A methionine on a β-strand, with a pair of aspartates close by, marks the site considered here on a bacterial nucleotidyl transferase of the AbiEii/AbiGii toxin family. The binder is a 65-residue miniprotein that meets this target with two helices and the loop between them.

Target sequence: MDEQLEFVKLIASRLDSAGILYMMTGSMAMAIYSIPRMTRDIDLVVEVTPADVDKIVGLFSEDCYIDHDSVRQAVHAHGMFNIIHNDWVIKADFIIRKNDAYRREEFARRQKIDIENVTISVVAAEDLILSKLVWGKRSRSELQLRDVRQMISTVSELDWKYMQKWATILGIDDLLRKAKGKNE

Starting binder sequence: PDLEKMTKEELEEYAHELFMKNPRISMILHGMTDIAPNDKEAEELHEESFELFKTVKEIMKLLRQ

In the starting design, helix 1 lies against that methionine, Met80, and reaches the target's Asp43 and Asp93. The binder's loop meets target residues Trp135 and Arg138, while helix 2 runs along the target's segment from Ile84 to Lys91. Each design below is made from, and compared with, the reference, meaning the best design up to that point. All structures and outcomes express how a computational model sees the interface, and none is a laboratory measurement.

H30F, in helix 1, is predicted to impair binding severely, and the starting design remains the reference. The binder's His30 hydrogen-bonds to the target's Asp43 and Asp93 and rests against its Met80 and Ile95. With phenylalanine, the model cannot place the binder reliably, so there are no new contacts to describe. A plausible inference is that a wholly nonpolar ring is poorly suited to a place beside carboxylates, which it can shield from water but cannot hydrogen-bond.

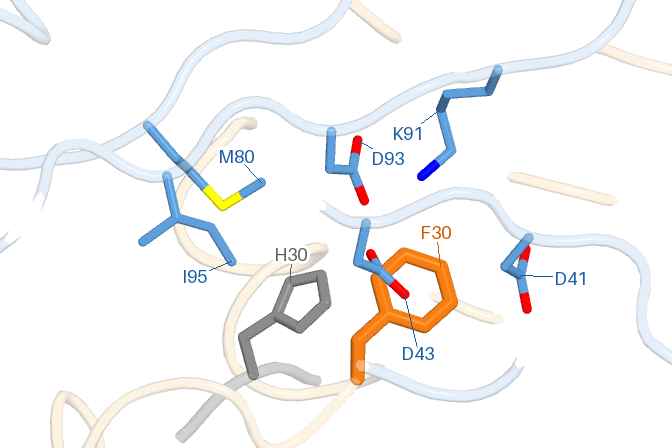
H30F, with the old side chain in gray, the new one in orange, and target residues including Asp43, Met80, Asp93 and Ile95 in blue. These views use one predicted model apiece and draw its polar contacts as dashes; the text counts only contacts that most of the models share.

F53T, in helix 2, is expected to enhance affinity greatly, and this design becomes the reference. Threonine keeps the phenylalanine's contacts with the target's Ile84, Val89 and Ile90 but leaves its Lys91, which now meets the binder's Asn22. The binder's Lys57 also loses a hydrogen bond to the backbone of target Trp88. The aromatic ring may simply be too bulky here, with a small branched side chain letting the helix settle more comfortably against the strands.

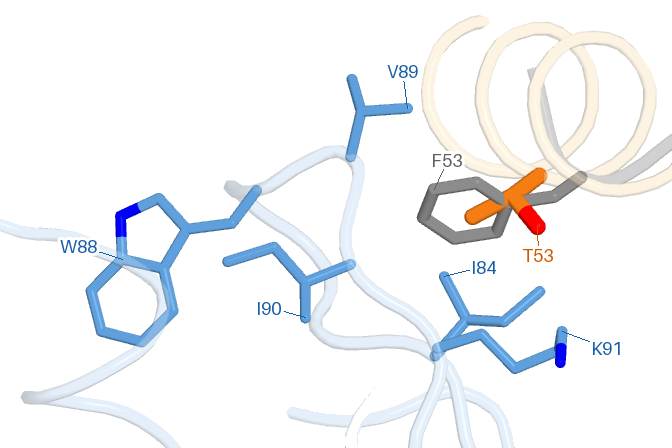
F53T beside target residues Ile84, Val89, Ile90 and Lys91.

With A36I, in the binder's loop, predicted binding is unchanged, and the reference keeps its alanine. Both side chains touch the target's Arg138, and isoleucine extends to Ser139 next to it. Extra hydrocarbon against these polar residues apparently offers little.

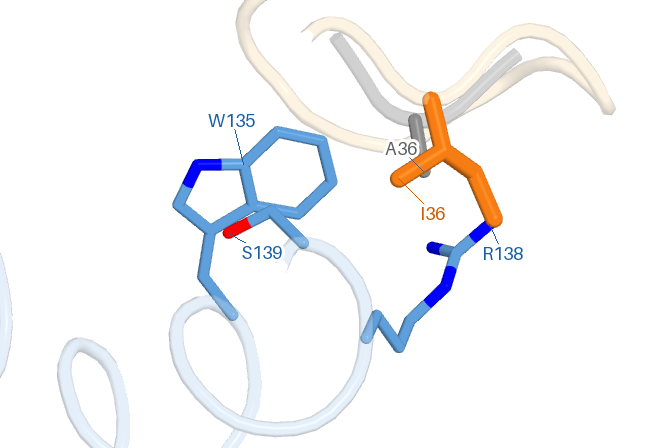
A36I with target residues Trp135, Arg138 and Ser139.

The design carrying F19L, in helix 1, is much less likely to bind, by the model, and is set aside. The binder's Phe19 lies among the target's Tyr65, Asp67, Asn82 and Ile84. Leucine no longer reaches Asn82, and a new salt bridge between binder Glu47 and target Arg40 does not compensate. Since leucine is also hydrophobic, the result suggests that shape, or contact with Asn82, matters more here than nonpolar character alone.

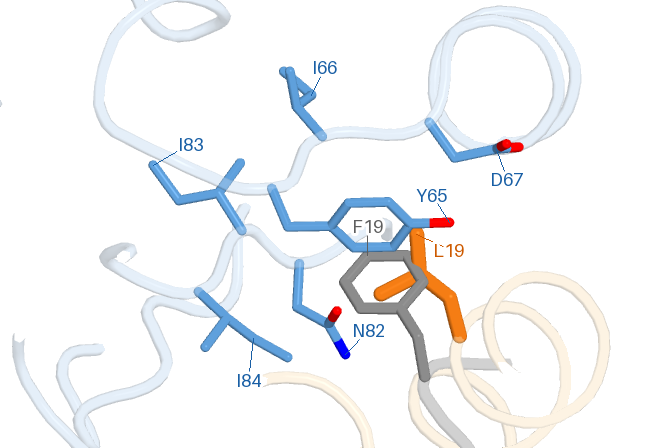
F19L among target residues Tyr65, Asp67, Asn82 and Ile84.

K57V, in helix 2, is predicted to improve binding and joins F53T in the reference. Valine touches the same target loop residues as lysine, namely Asp87, Trp88 and Val89. Elsewhere, binder His30 gains close contact with target Asp93, and binder Lys61 with target Asp87. With its partners unchanged, valine may help by offering the tryptophan and valine of that loop a compact nonpolar surface in place of a long, flexible chain.

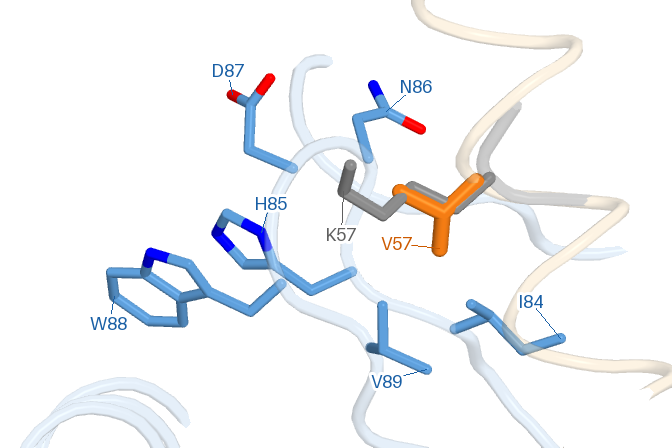
K57V beside the target segment from Ile84 to Val89.

P23H in helix 1 and M60L in helix 2 are made together; predicted binding is improved, and both pass into the reference. Where proline touches only the target's Asn82, histidine also lies against its Met80 and hydrogen-bonds to that residue's backbone. Leu60 keeps the methionine's contact with target Tyr65 and adds Asn86. Binder His30 gains contact with Met80, while binder Val56 loses Tyr65. Removing a proline may ease the helix, and leucine may fit its patch better, but this design cannot divide the credit.

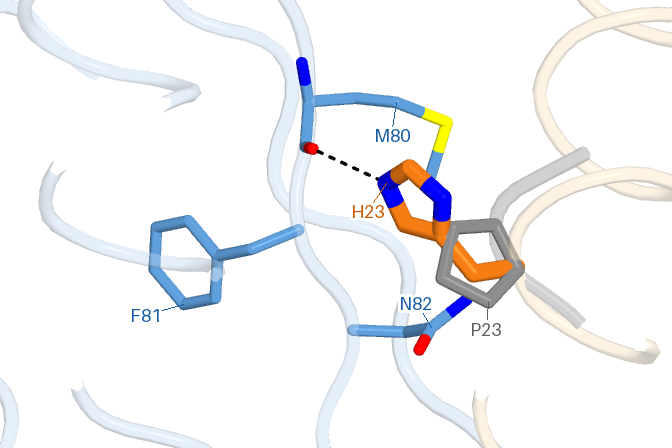
P23H with target residues Met80, Phe81 and Asn82.

E17I, in helix 1, is predicted to be harmless but brings no gain, so it is not retained. Neither glutamate nor isoleucine makes lasting contact with the target, which probably explains the indifference. The neighbouring binder residue His16 loses its backbone hydrogen bond to target Tyr65 without evident cost.

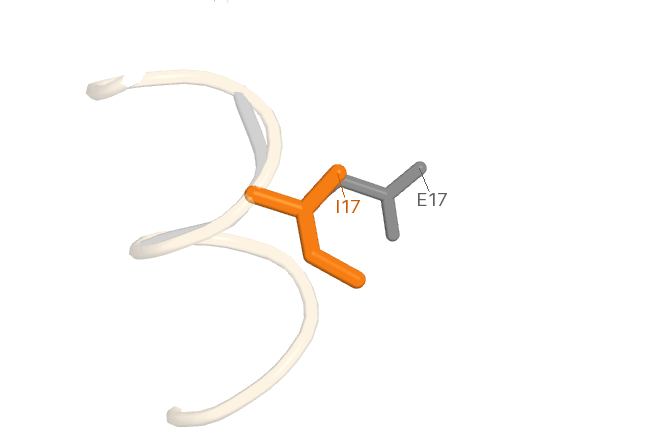
E17I, with no target residue near enough to be drawn.

Combining D34P in the loop with S49N in helix 2 is expected to leave affinity about where it is, and the reference stands. Binder position 34 only grazes the target's Arg138, as either aspartate or proline. Asn49 rests against target Lys91, which serine scarcely reaches. Meanwhile, binder Asn22 gains a hydrogen bond to target Asn82, and binder Ser26 loses its bonds to Asn82 and Asp93, so gains and losses may cancel.

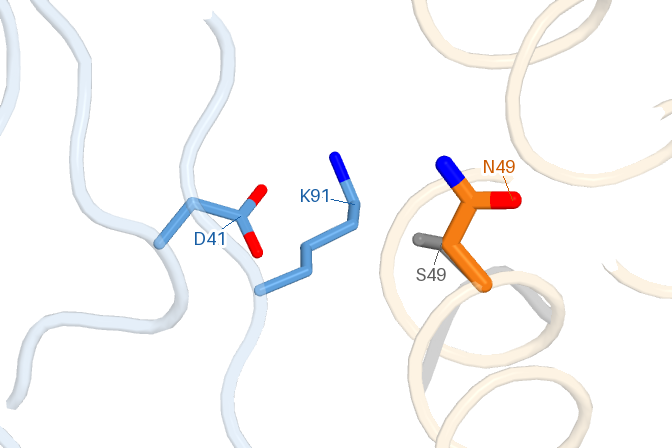
S49N near target residues Asp41 and Lys91.

The H23F design is about as likely to bind as the reference, by the model, and histidine stays. Phenylalanine gives up the hydrogen bond to the backbone of target Met80 but still covers Met80 and Asn82 and adds Phe81 between them. Binder Phe19 loses its contact with target Asp67. Either broader packing replaces the hydrogen bond, or that bond contributes little.

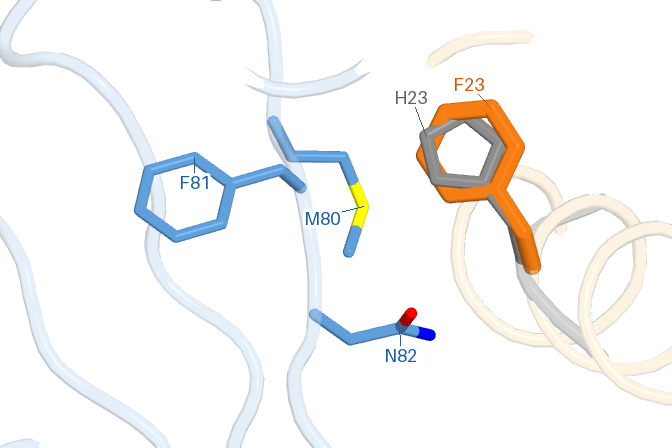
H23F against target residues Met80, Phe81 and Asn82.

When H30N is paired with A36I, predicted binding is unchanged, and neither change is carried forward. Asn30 touches only the target's Met80, giving up the histidine's contacts with Asp43, Asp93 and Ile95, and binder His23 no longer packs against Met80. Ile36 again reaches target Arg138 and Ser139. Because A36I alone is neutral in an earlier reference, the histidine's hydrogen bonds appear dispensable here. The predicted harm of H30F may therefore come from placing a nonpolar ring by the aspartates, although the two backgrounds differ.

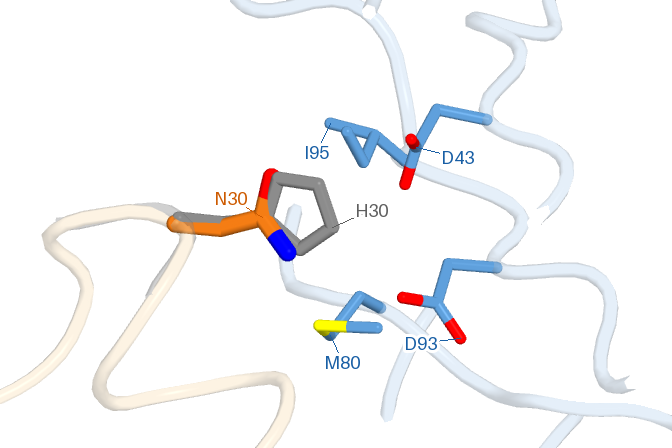
H30N with target residues Asp43, Met80, Asp93 and Ile95.

M27G, in helix 1, is expected neither to enhance nor to reduce affinity, and the reference is kept. The binder's methionine leans on the target's Met80, whereas glycine hardly meets it. In the reference, binder residues 23, 26, 30 and 32 also surround Met80, which may make this contact redundant.

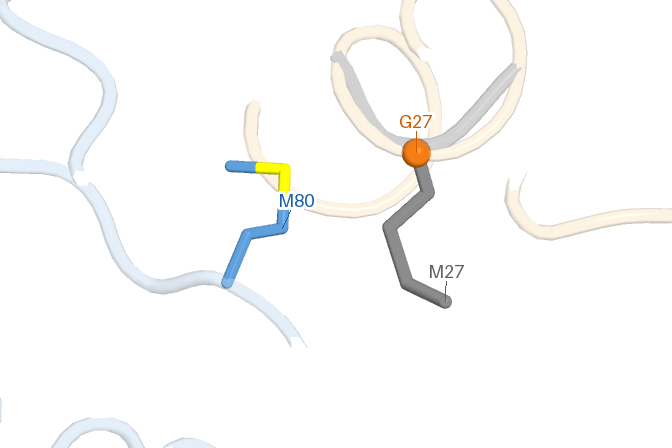
M27G beside target residue Met80.

F19N in helix 1 and P37V in the loop are together predicted to be harmless, and neither is adopted. Asn19 keeps contact with the target's Tyr65, loses Asp67 and Ile84, and hydrogen-bonds to Asn82. Val37 touches target Trp135 as proline does. Binder Ile35 gains a backbone hydrogen bond to target Arg138, while binder His16 loses its backbone bond to Tyr65, and binder His23 and Ser26 lose their links to Asn82. Asparagine engages Asn82 where leucine does not, which could explain their different outcomes, but compensation by P37V or by the newer reference is also possible.

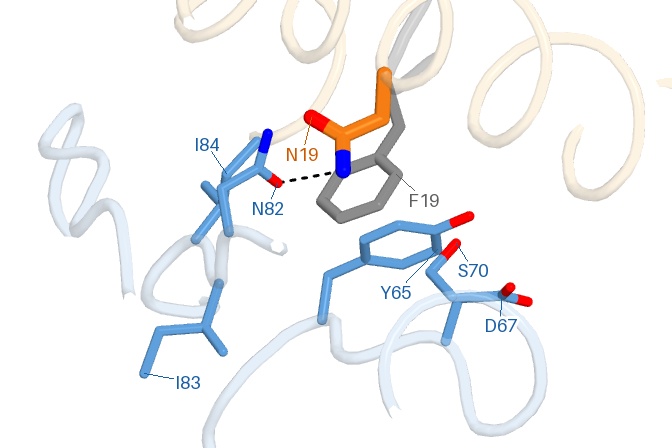
F19N among target residues Tyr65, Asp67, Asn82 and Ile84.

G31E, in the loop, leaves predicted binding unchanged, so glycine remains. Its backbone hydrogen bond to the target's Arg138 gives way to glutamate packing against Trp135 and Arg138. No salt bridge appears despite the opposite charges, and the exchange seems an even one.

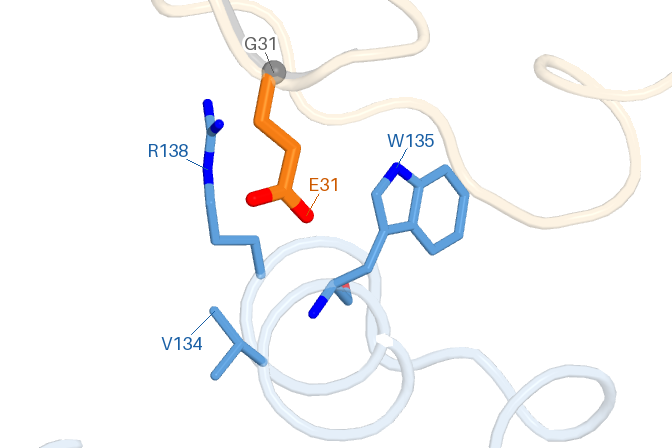
G31E with target residues Val134, Trp135 and Arg138.

With R64Q, at the end of helix 2, the design is no more or less likely to bind, by the model, and is not kept. Arginine forms a salt bridge with the target's Asp87 and a hydrogen bond to the backbone of its Asn86, while glutamine only brushes both. Binder Lys61 gains a hydrogen bond to the Asp87 backbone. In helix 1, His23 and Ser26 lose contact with target Asn82, and His30 with target Met80. A salt bridge so near the chain's end may be worth little because water competes for both charges.

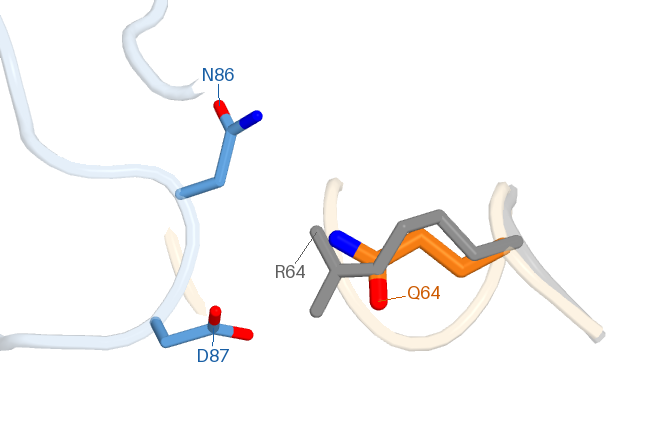
R64Q beside target residues Asn86 and Asp87.

H23S is predicted neither to improve nor to impair binding, and the reference holds. Serine drops the histidine's contacts with target Met80 and hydrogen-bonds to target Asn82 instead. Histidine, phenylalanine and serine thus fare alike, suggesting that the earlier paired gain owes more to removing proline, or to M60L, than to histidine itself.

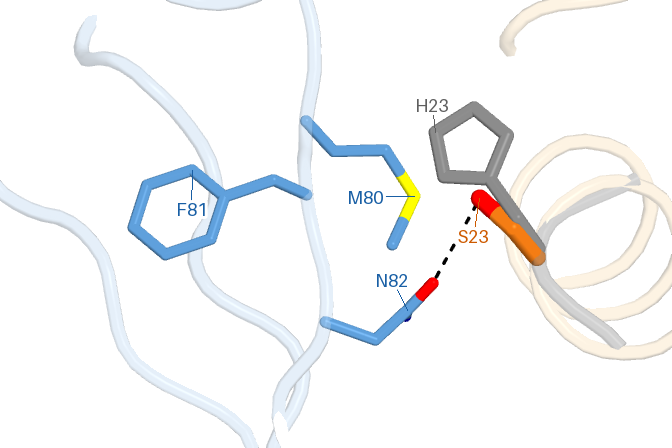
H23S near target residues Met80, Phe81 and Asn82.

For H30Y, predicted binding is unchanged, and histidine is retained. Tyrosine packs against the same target residues, Asp43, Met80, Asp93 and Ile95, and keeps the hydrogen bond to Asp43 but not that to Asp93. Binder His23 gains contact with target Phe81. A large ring evidently fits, and the hydroxyl may be what separates tyrosine from phenylalanine, though the improved reference could also be more forgiving.

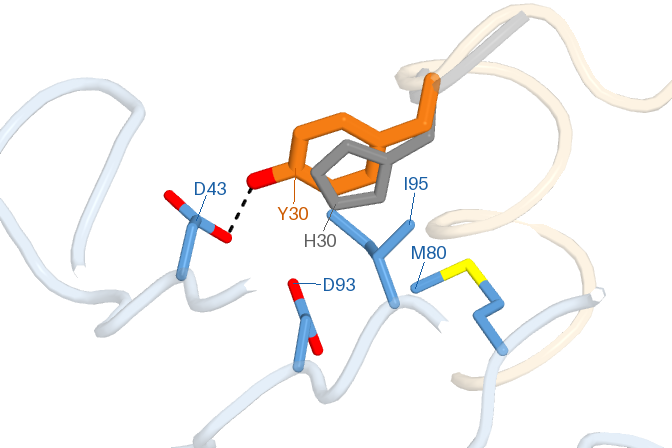
H30Y among target residues Asp43, Met80, Asp93 and Ile95.

D34T, in the loop, is expected to have no appreciable effect on affinity and is not taken up. Threonine, like aspartate, only skims the target's Arg138. Together with the design containing D34P, this suggests that the negative charge here contributes little.

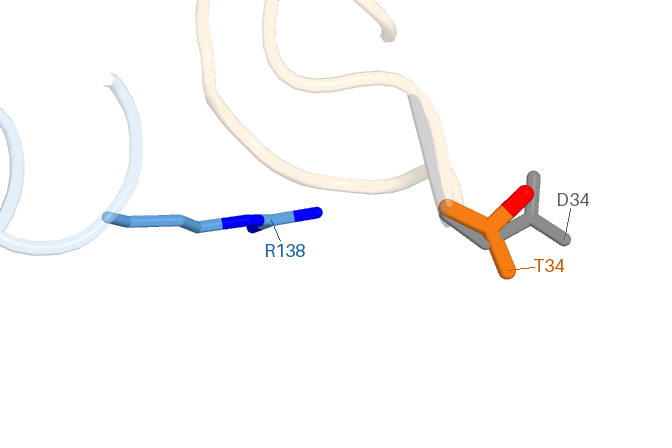
D34T near target residue Arg138.

The best design overall carries P23H, F53T, K57V and M60L, and by the model it is far more likely to bind than the starting design.

Final binder sequence: PDLEKMTKEELEEYAHELFMKNHRISMILHGMTDIAPNDKEAEELHEESFELTKTVVEILKLLRQ

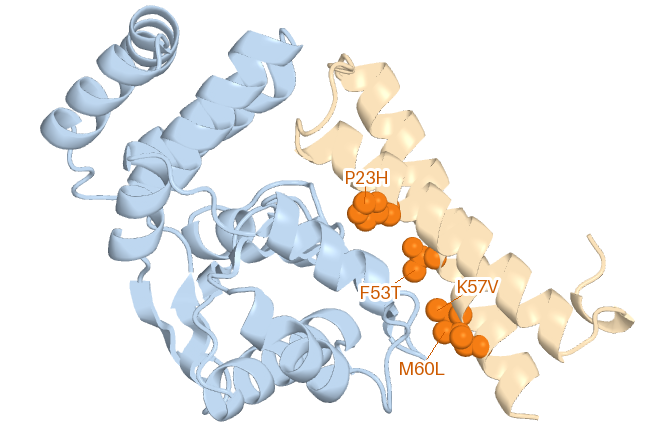
The whole final complex, with the target in pale blue, the binder in pale orange and the side chains that differ from the start as orange spheres.

The predictions favor a binder whose helix 2 presents compact side chains to the target's segment from Ile84 to Ile90. The clearest evidence is for threonine over phenylalanine at binder position 53 and valine over lysine at 57. Leucine at 60, against target Tyr65 and Asn86, is favored jointly with replacing the proline at 23, where histidine, phenylalanine and serine serve about equally.

On helix 1, the predictions favor a side chain with a polar group at position 30, beside the target's Met80, Asp43 and Asp93. Histidine and tyrosine both serve, as does asparagine alongside A36I. Position 19 appears to need a residue that reaches both target Tyr65 and Asn82, with phenylalanine the best supported. Phenylalanine at 30 and leucine at 19 are the choices to avoid, each carrying a large predicted penalty in the one background tested. The binder's loop meets target Trp135 and Arg138 but tolerates every change tried, as do binder positions 17, 27, 49 and 64, so an added contact at these places is not in itself a reason to expect tighter binding.